# Side-chain replacements in a nanobody against an NTF2 fold immunity protein

The target was the NTF2 fold immunity protein domain-containing protein from Acinetobacter shaoyimingii.

Target sequence: MTYSLEQSHDTWMNAYYLGKIDILKKYEHPHLKVLFRDSGIIETQLDRYERIRHAIQNGVWKPKKYDIDIEEFEYNEQNTRCKISMKSANGRLILEELWTFEASWKILALNV

Starting nanobody, numbered sequentially: QVQLQESGGGLVQAGGSLRLSCAASGYTSGIDFVGWYRQAPGKEREFVAAILGGDIIYYADSVKGRFTISRDNAKNTVYLQMNSLKPEDTAVYYCAANTTTSSSDLYWGQGTQVTVSS

All structures and binding effects here are computed estimates, and none was measured.

1. The first candidate was L106F, in CDR3, where leucine rested against target I42. Predicted binding strength was far lower than for the starting design. No reliable bound arrangement emerged, which suggests that a rigid ring suited this spot less well than leucine.

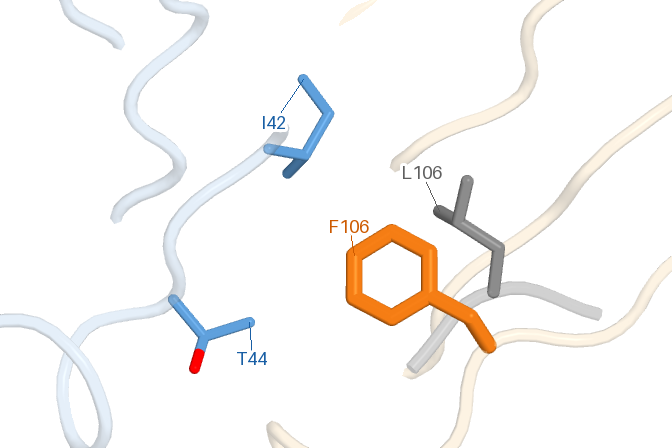
L106F near target I42 and T44, with the old side chain gray, the new one orange and target residues blue. Each close-up shows one of several predicted models, with close polar atoms joined by dashes; the discussion ignores those that don't recur across predictions.

2. I56W replaced a CDR2 isoleucine that touched target E97, L98 and A109. Modelled affinity improved, making this the best design so far. Tryptophan kept those contacts and also reached target K83, E96, L110 and N111, probably because its broad ring covered strand surface that isoleucine could not span.

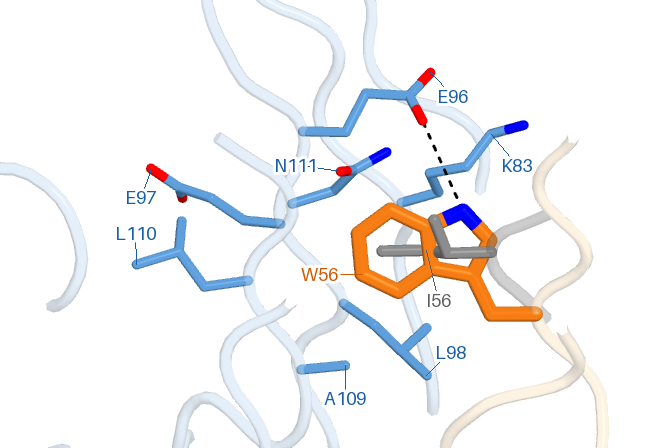
I56W with target K83, E96, E97, L98, A109, L110 and N111.

3. D32E+D105W changed a CDR1 aspartate that formed a salt bridge with target K33 and a CDR3 aspartate with no stable target contact. Against the I56W design, expected affinity was far lower. The complex could not be modelled with confidence, leaving the responsible replacement unclear.

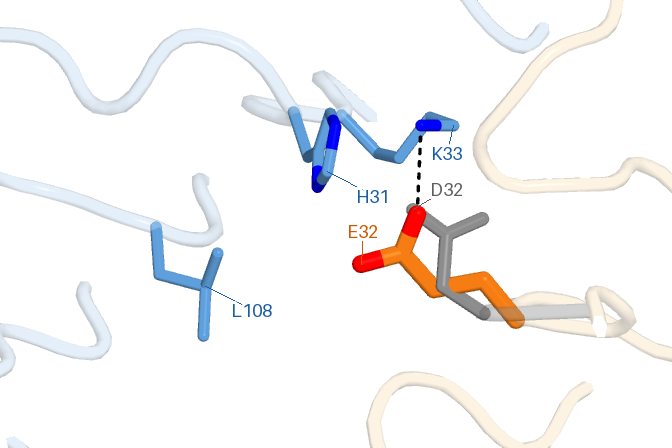
D32E with target H31, K33 and L108.

4. D32E+G53P paired the same CDR1 replacement with one at a CDR2 glycine whose backbone hydrogen-bonded to target R81. Predicted binding was stronger, and this became the best design so far. E32 kept the salt bridge and hydrogen-bonded to target H31, while P53 nestled against target K33 and L108. Binder G54 took over the backbone bond to target R81, although binder D55 lost its salt bridge there. Proline may have stiffened the loop while adding nonpolar contact, but neither replacement was tested alone. The result did point to D105W as the trouble in candidate 3.

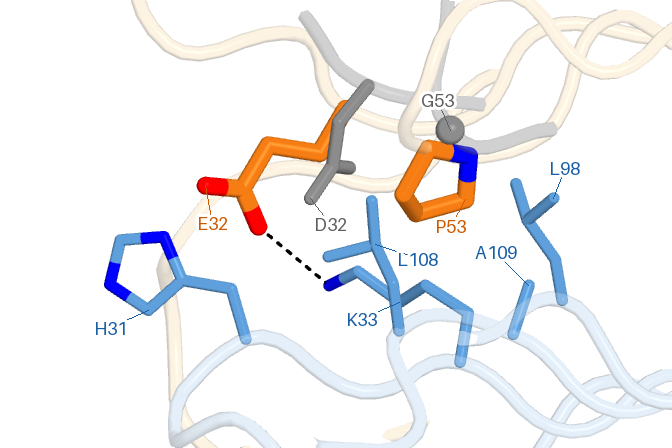
G53P+D32E with target H31, K33, L98, L108 and A109.

5. G30P+T101Y altered a CDR1 glycine with no lasting contact and a CDR3 threonine that only grazed target K33 and T44. Computed affinity was about unchanged, and candidate 4 stayed in place. P30 made no steady contact, and Y101 lay against target H31 and hydrogen-bonded to it. Binder E32 lost its salt bridge to target K33, so gain and loss may have cancelled.

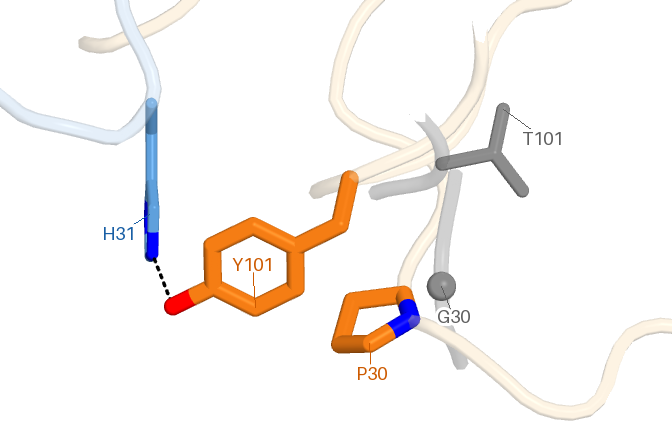
T101Y+G30P with target H31.

6. F33I+S103K replaced a CDR1 phenylalanine lying against target I42 and a CDR3 serine that brushed target T44 and D47. Predicted affinity was far below that of the best design so far. I33 lost steady contact, binder N98 also left target I42, and K103 formed no salt bridge with target D47. Poorer coverage of the hydrophobic target I42 is a plausible cause, though the lysine may have contributed.

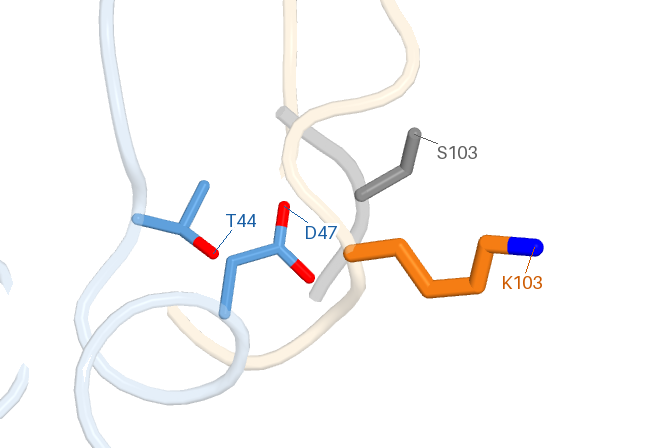
S103K with target T44 and D47.

7. N98A+S103T changed that serine again, along with a CDR3 asparagine that hydrogen-bonded to target K33 and touched target I42. Binding was predicted to be much weaker. Alanine, which has no side-chain amide, hardly reached target K33. T103 made a backbone bond to target T44, but binder S104 lost hydrogen bonds to target T44 and D47. The pair seems to have unsettled the loop's polar attachments.

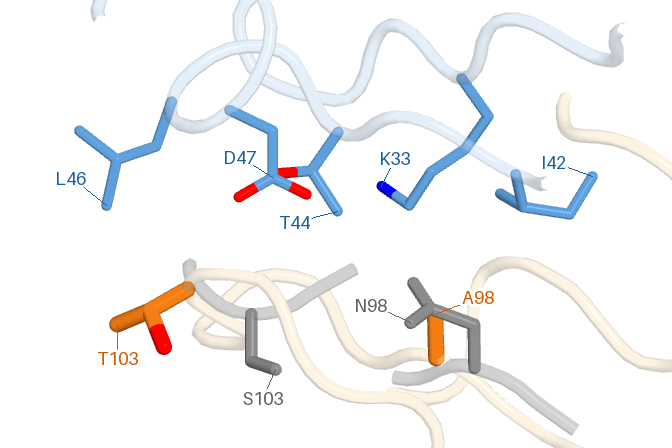
N98A+S103T with target K33, I42, T44, L46 and D47.

8. P53H+L106F replaced the proline beside target K33 and L108 and the leucine on target I42. Modelled affinity diminished sharply. H53 hydrogen-bonded to the backbones of target H31 and L108, and F106 still touched target I42, but binder L52 lost target A109. Since L106F had fared badly alone, histidine could not be blamed with certainty.

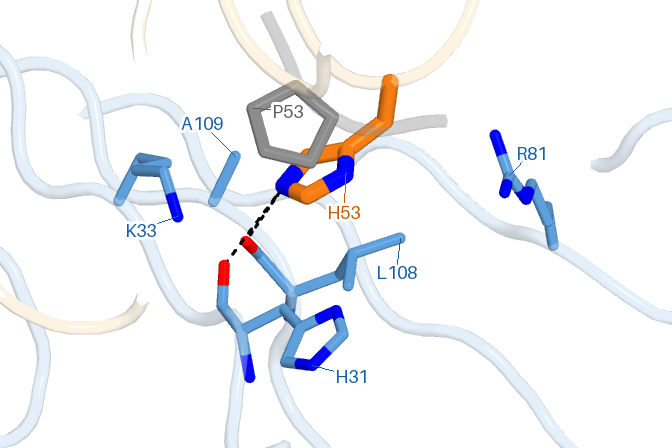
P53H with target H31, K33, R81, L108 and A109.

9. W56R+T101E exchanged the tryptophan spread over the target strands around L98 and A109, and the threonine that skimmed target K33 and T44. Expected affinity came out far lower. No dependable complex was obtained. Arginine probably could not supply the ring's nonpolar surface, even with acidic target residues nearby, although the glutamate's share is unknown.

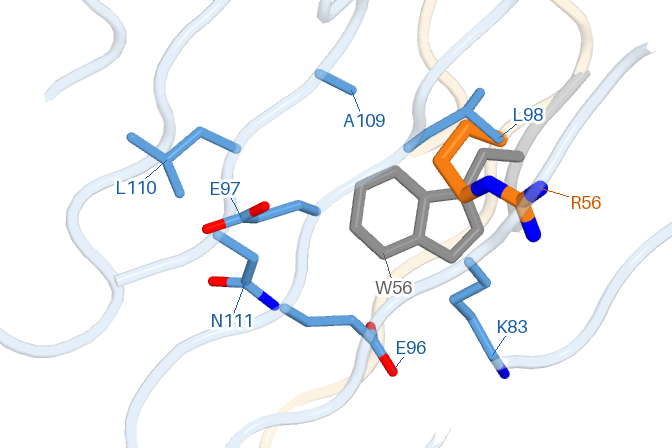
W56R with target K83, E96, E97, L98, A109, L110 and N111.

10. N98S+S104T changed the asparagine bonded to target K33 and a CDR3 serine that hydrogen-bonded to target T44 and D47. Predicted binding strength was far below that of candidate 4. S98 scarcely met target K33, and T104 touched target L46 without the former hydrogen bonds. Serine was presumably too short at 98, and threonine's extra methyl may have disturbed the fit at 104.

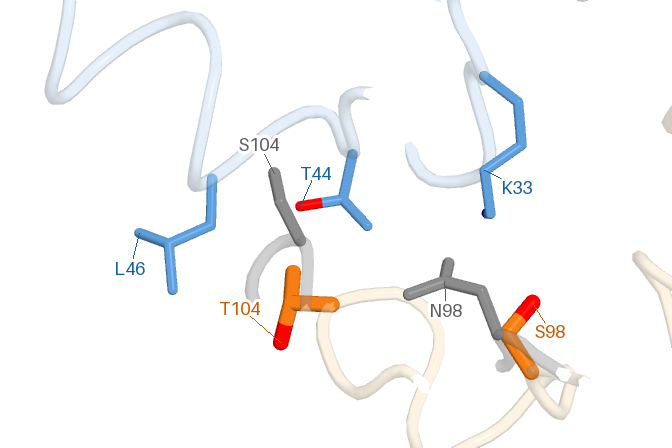
S104T+N98S with target K33, T44 and L46, the old binder laid onto the new pose.

11. L52R+G54A, both in CDR2, replaced a leucine seated on target L35 and A109 and the glycine bonded to target R81. Computed affinity fell steeply. R52 made only glancing contacts, A54 made no steady ones, and binder P53 came away from target K33 and L108. A charge on this nonpolar patch was probably unfavorable, and alanine may have restricted the backbone turn.

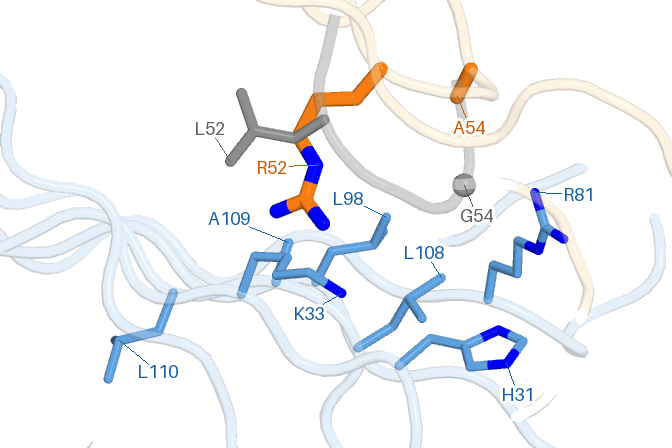
L52R+G54A with target H31, K33, R81, L98, L108, A109 and L110.

12. G54D+S104N changed the glycine bonded to target R81 and the serine bonded to target T44 and D47. The variant's predicted affinity was far lower than that of the best design so far. D54 formed a salt bridge with target R81, but N104 lost the serine's hydrogen bonds, and binder T99 lost its backbone bond to target K33. The new charge pair apparently could not offset a loosened CDR3.

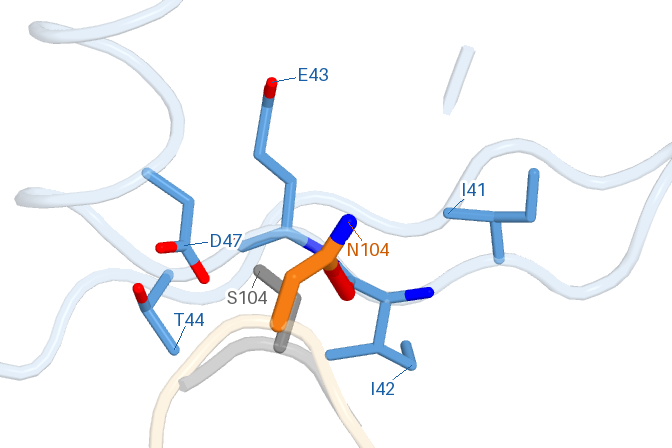
S104N with target I41, I42, E43, T44 and D47.

13. T101Y alone replaced the threonine lightly touching target K33 and T44. Modelled binding was level with candidate 4, which was kept. This time the tyrosine held no steady contact, suggesting that its bond to target H31 in candidate 5 was incidental.

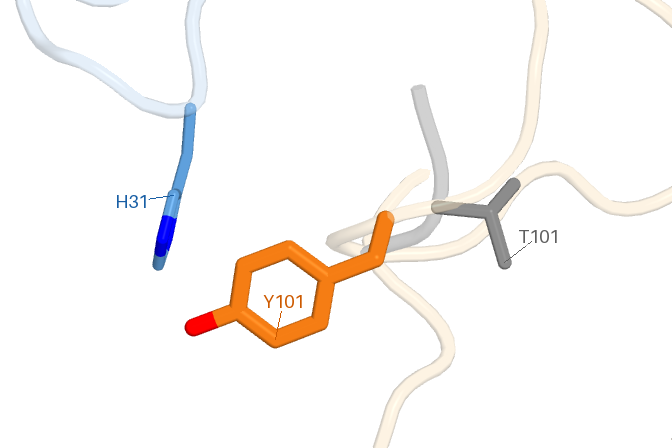
T101Y with target H31.

14. E32D+P53L shortened the glutamate engaging target H31 and K33 and replaced the proline against target K33 and L108. Predicted affinity dropped a long way. D32 touched target K33 without a salt bridge, and L53 kept only target L108. Binder G54 lost its bond to target R81, and binder W56 lost target L110 and N111. These wider losses would fit a role for proline in shaping CDR2.

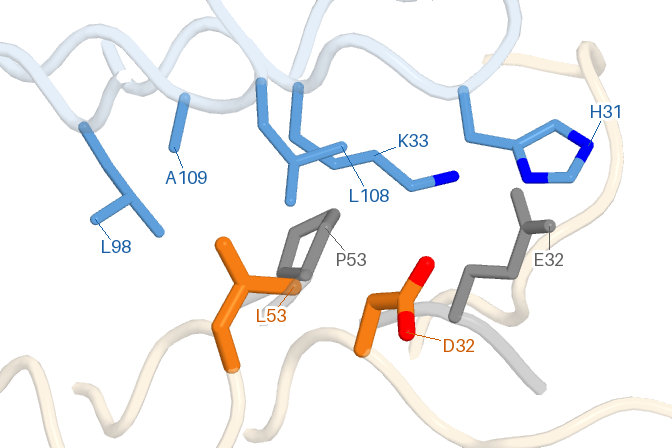
P53L+E32D with target H31, K33, L98, L108 and A109.

15. W56I+Y58N replaced the broadly contacting tryptophan and a CDR2 tyrosine that lay on target L35, R37 and N111. Expected affinity was much lower. I56 missed target K83, A109 and L110, while N58 retained only target R37. Less aromatic coverage of the strands is the likely explanation, consistent with candidate 2.

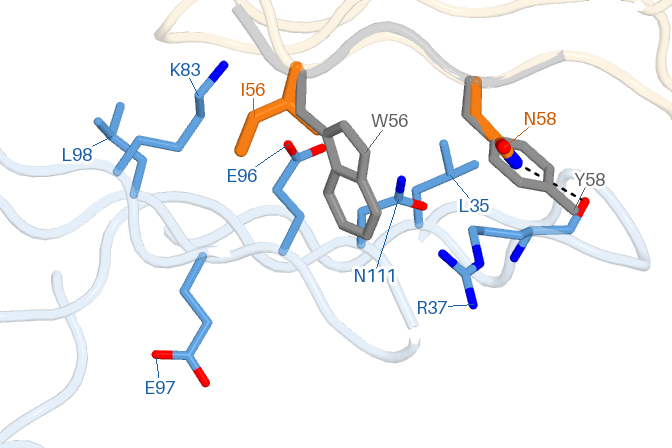
W56I+Y58N with target L35, R37, K83, E96, E97, L98 and N111, the old binder laid onto the new pose.

16. E32D+S102G changed the glutamate at target H31 and K33 and a CDR3 serine that touched target L46 and made a backbone bond to target T44. Predicted binding strength rose above that of candidate 4, giving a new best design so far. D32 kept the salt bridge and G102 the backbone bond, while binder N98 gained contact with target K33 and binder T100 with target H31. Glycine may have let CDR3 settle more closely, though its effect was not isolated. The result also made P53L the likelier problem in candidate 14.

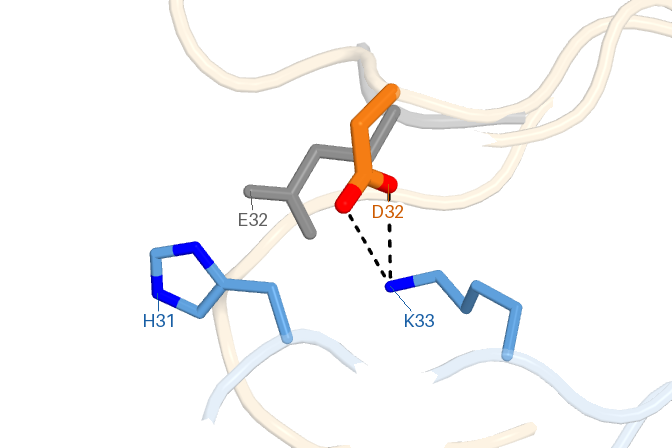
E32D with target H31 and K33.

17. F33D+T100S replaced the phenylalanine on target I42 and the CDR3 threonine against target H31. Modelled affinity diminished greatly from candidate 16. D33 touched target K33 and I42 but formed no salt bridge, S100 only skimmed target H31, and binder N98 lost its hydrogen bond to target K33. A carboxylate was probably a poor partner for the nonpolar target I42.

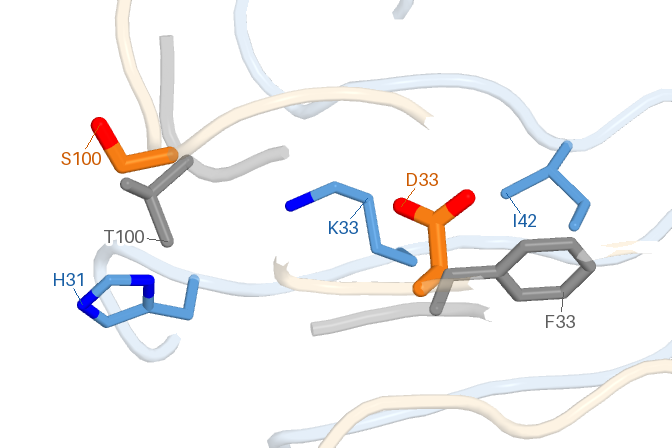
F33D+T100S with target H31, K33 and I42.

18. F33W+G54E changed the phenylalanine on target I42 and the glycine bonded to target R81. Computed affinity was far lower than for candidate 16. No trustworthy bound structure emerged, so the contacts offered no explanation, though either larger side chain could have crowded the interface.

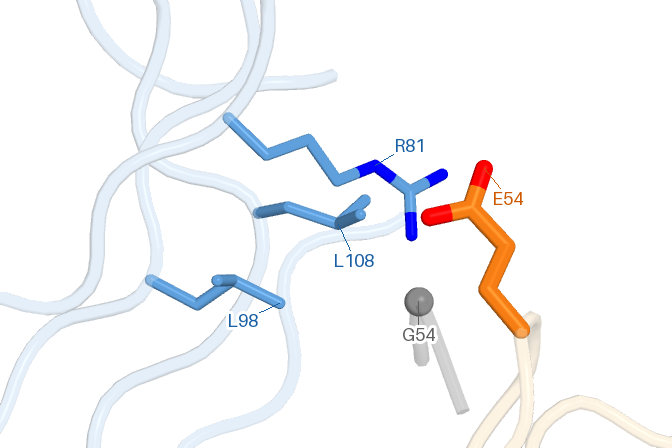
G54E with target R81, L98 and L108, the variant laid onto the earlier design's pose.

Candidate 16 was the best overall, with a confidently modelled interface and far stronger predicted binding than the start. It carried G53P+I56W+S102G, with position 32 back to aspartate.

Final sequence: QVQLQESGGGLVQAGGSLRLSCAASGYTSGIDFVGWYRQAPGKEREFVAAILPGDWIYYADSVKGRFTISRDNAKNTVYLQMNSLKPEDTAVYYCAANTTTGSSDLYWGQGTQVTVSS

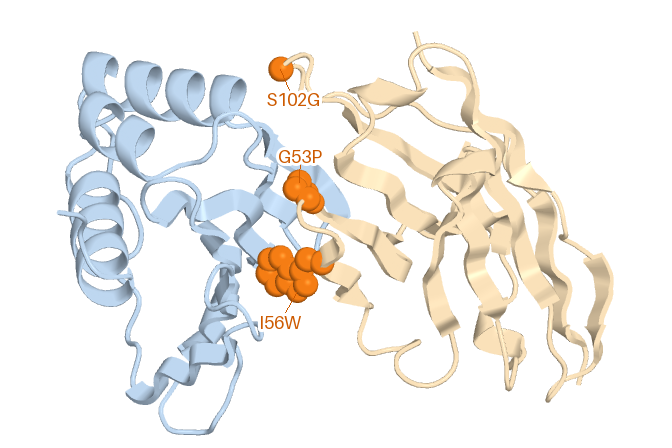
The final complex, with the target pale blue, the binder pale orange and side chains that differ from the start as orange spheres.

The predictions favor a binder that covers the target's strands with nonpolar and aromatic side chains. The clearest case is W56, over target L98, A109 and their neighbors. Binder L52 and F47 cover target L35, P53 meets target K33 and L108, Y58 meets target R37 and N111, and F33 and L106 rest on target I42. Among polar contacts, they favor an acidic residue at 32 and asparagine at 98 for target K33, glycine at 54 for the backbone bond to target R81, and serine at 104 for target T44 and D47. Glycine at 102 fits this arrangement, and tyrosine at 101 adds nothing evident.

The predictions argue against phenylalanine at 106. More tentatively, since these replacements came in pairs, they disfavor charges at 33, 52 or 56, replacing P53, shortening N98, and enlarging G54, S104 or D105. A new hydrogen bond or salt bridge did not raise predicted affinity reliably when existing contacts were lost along the way.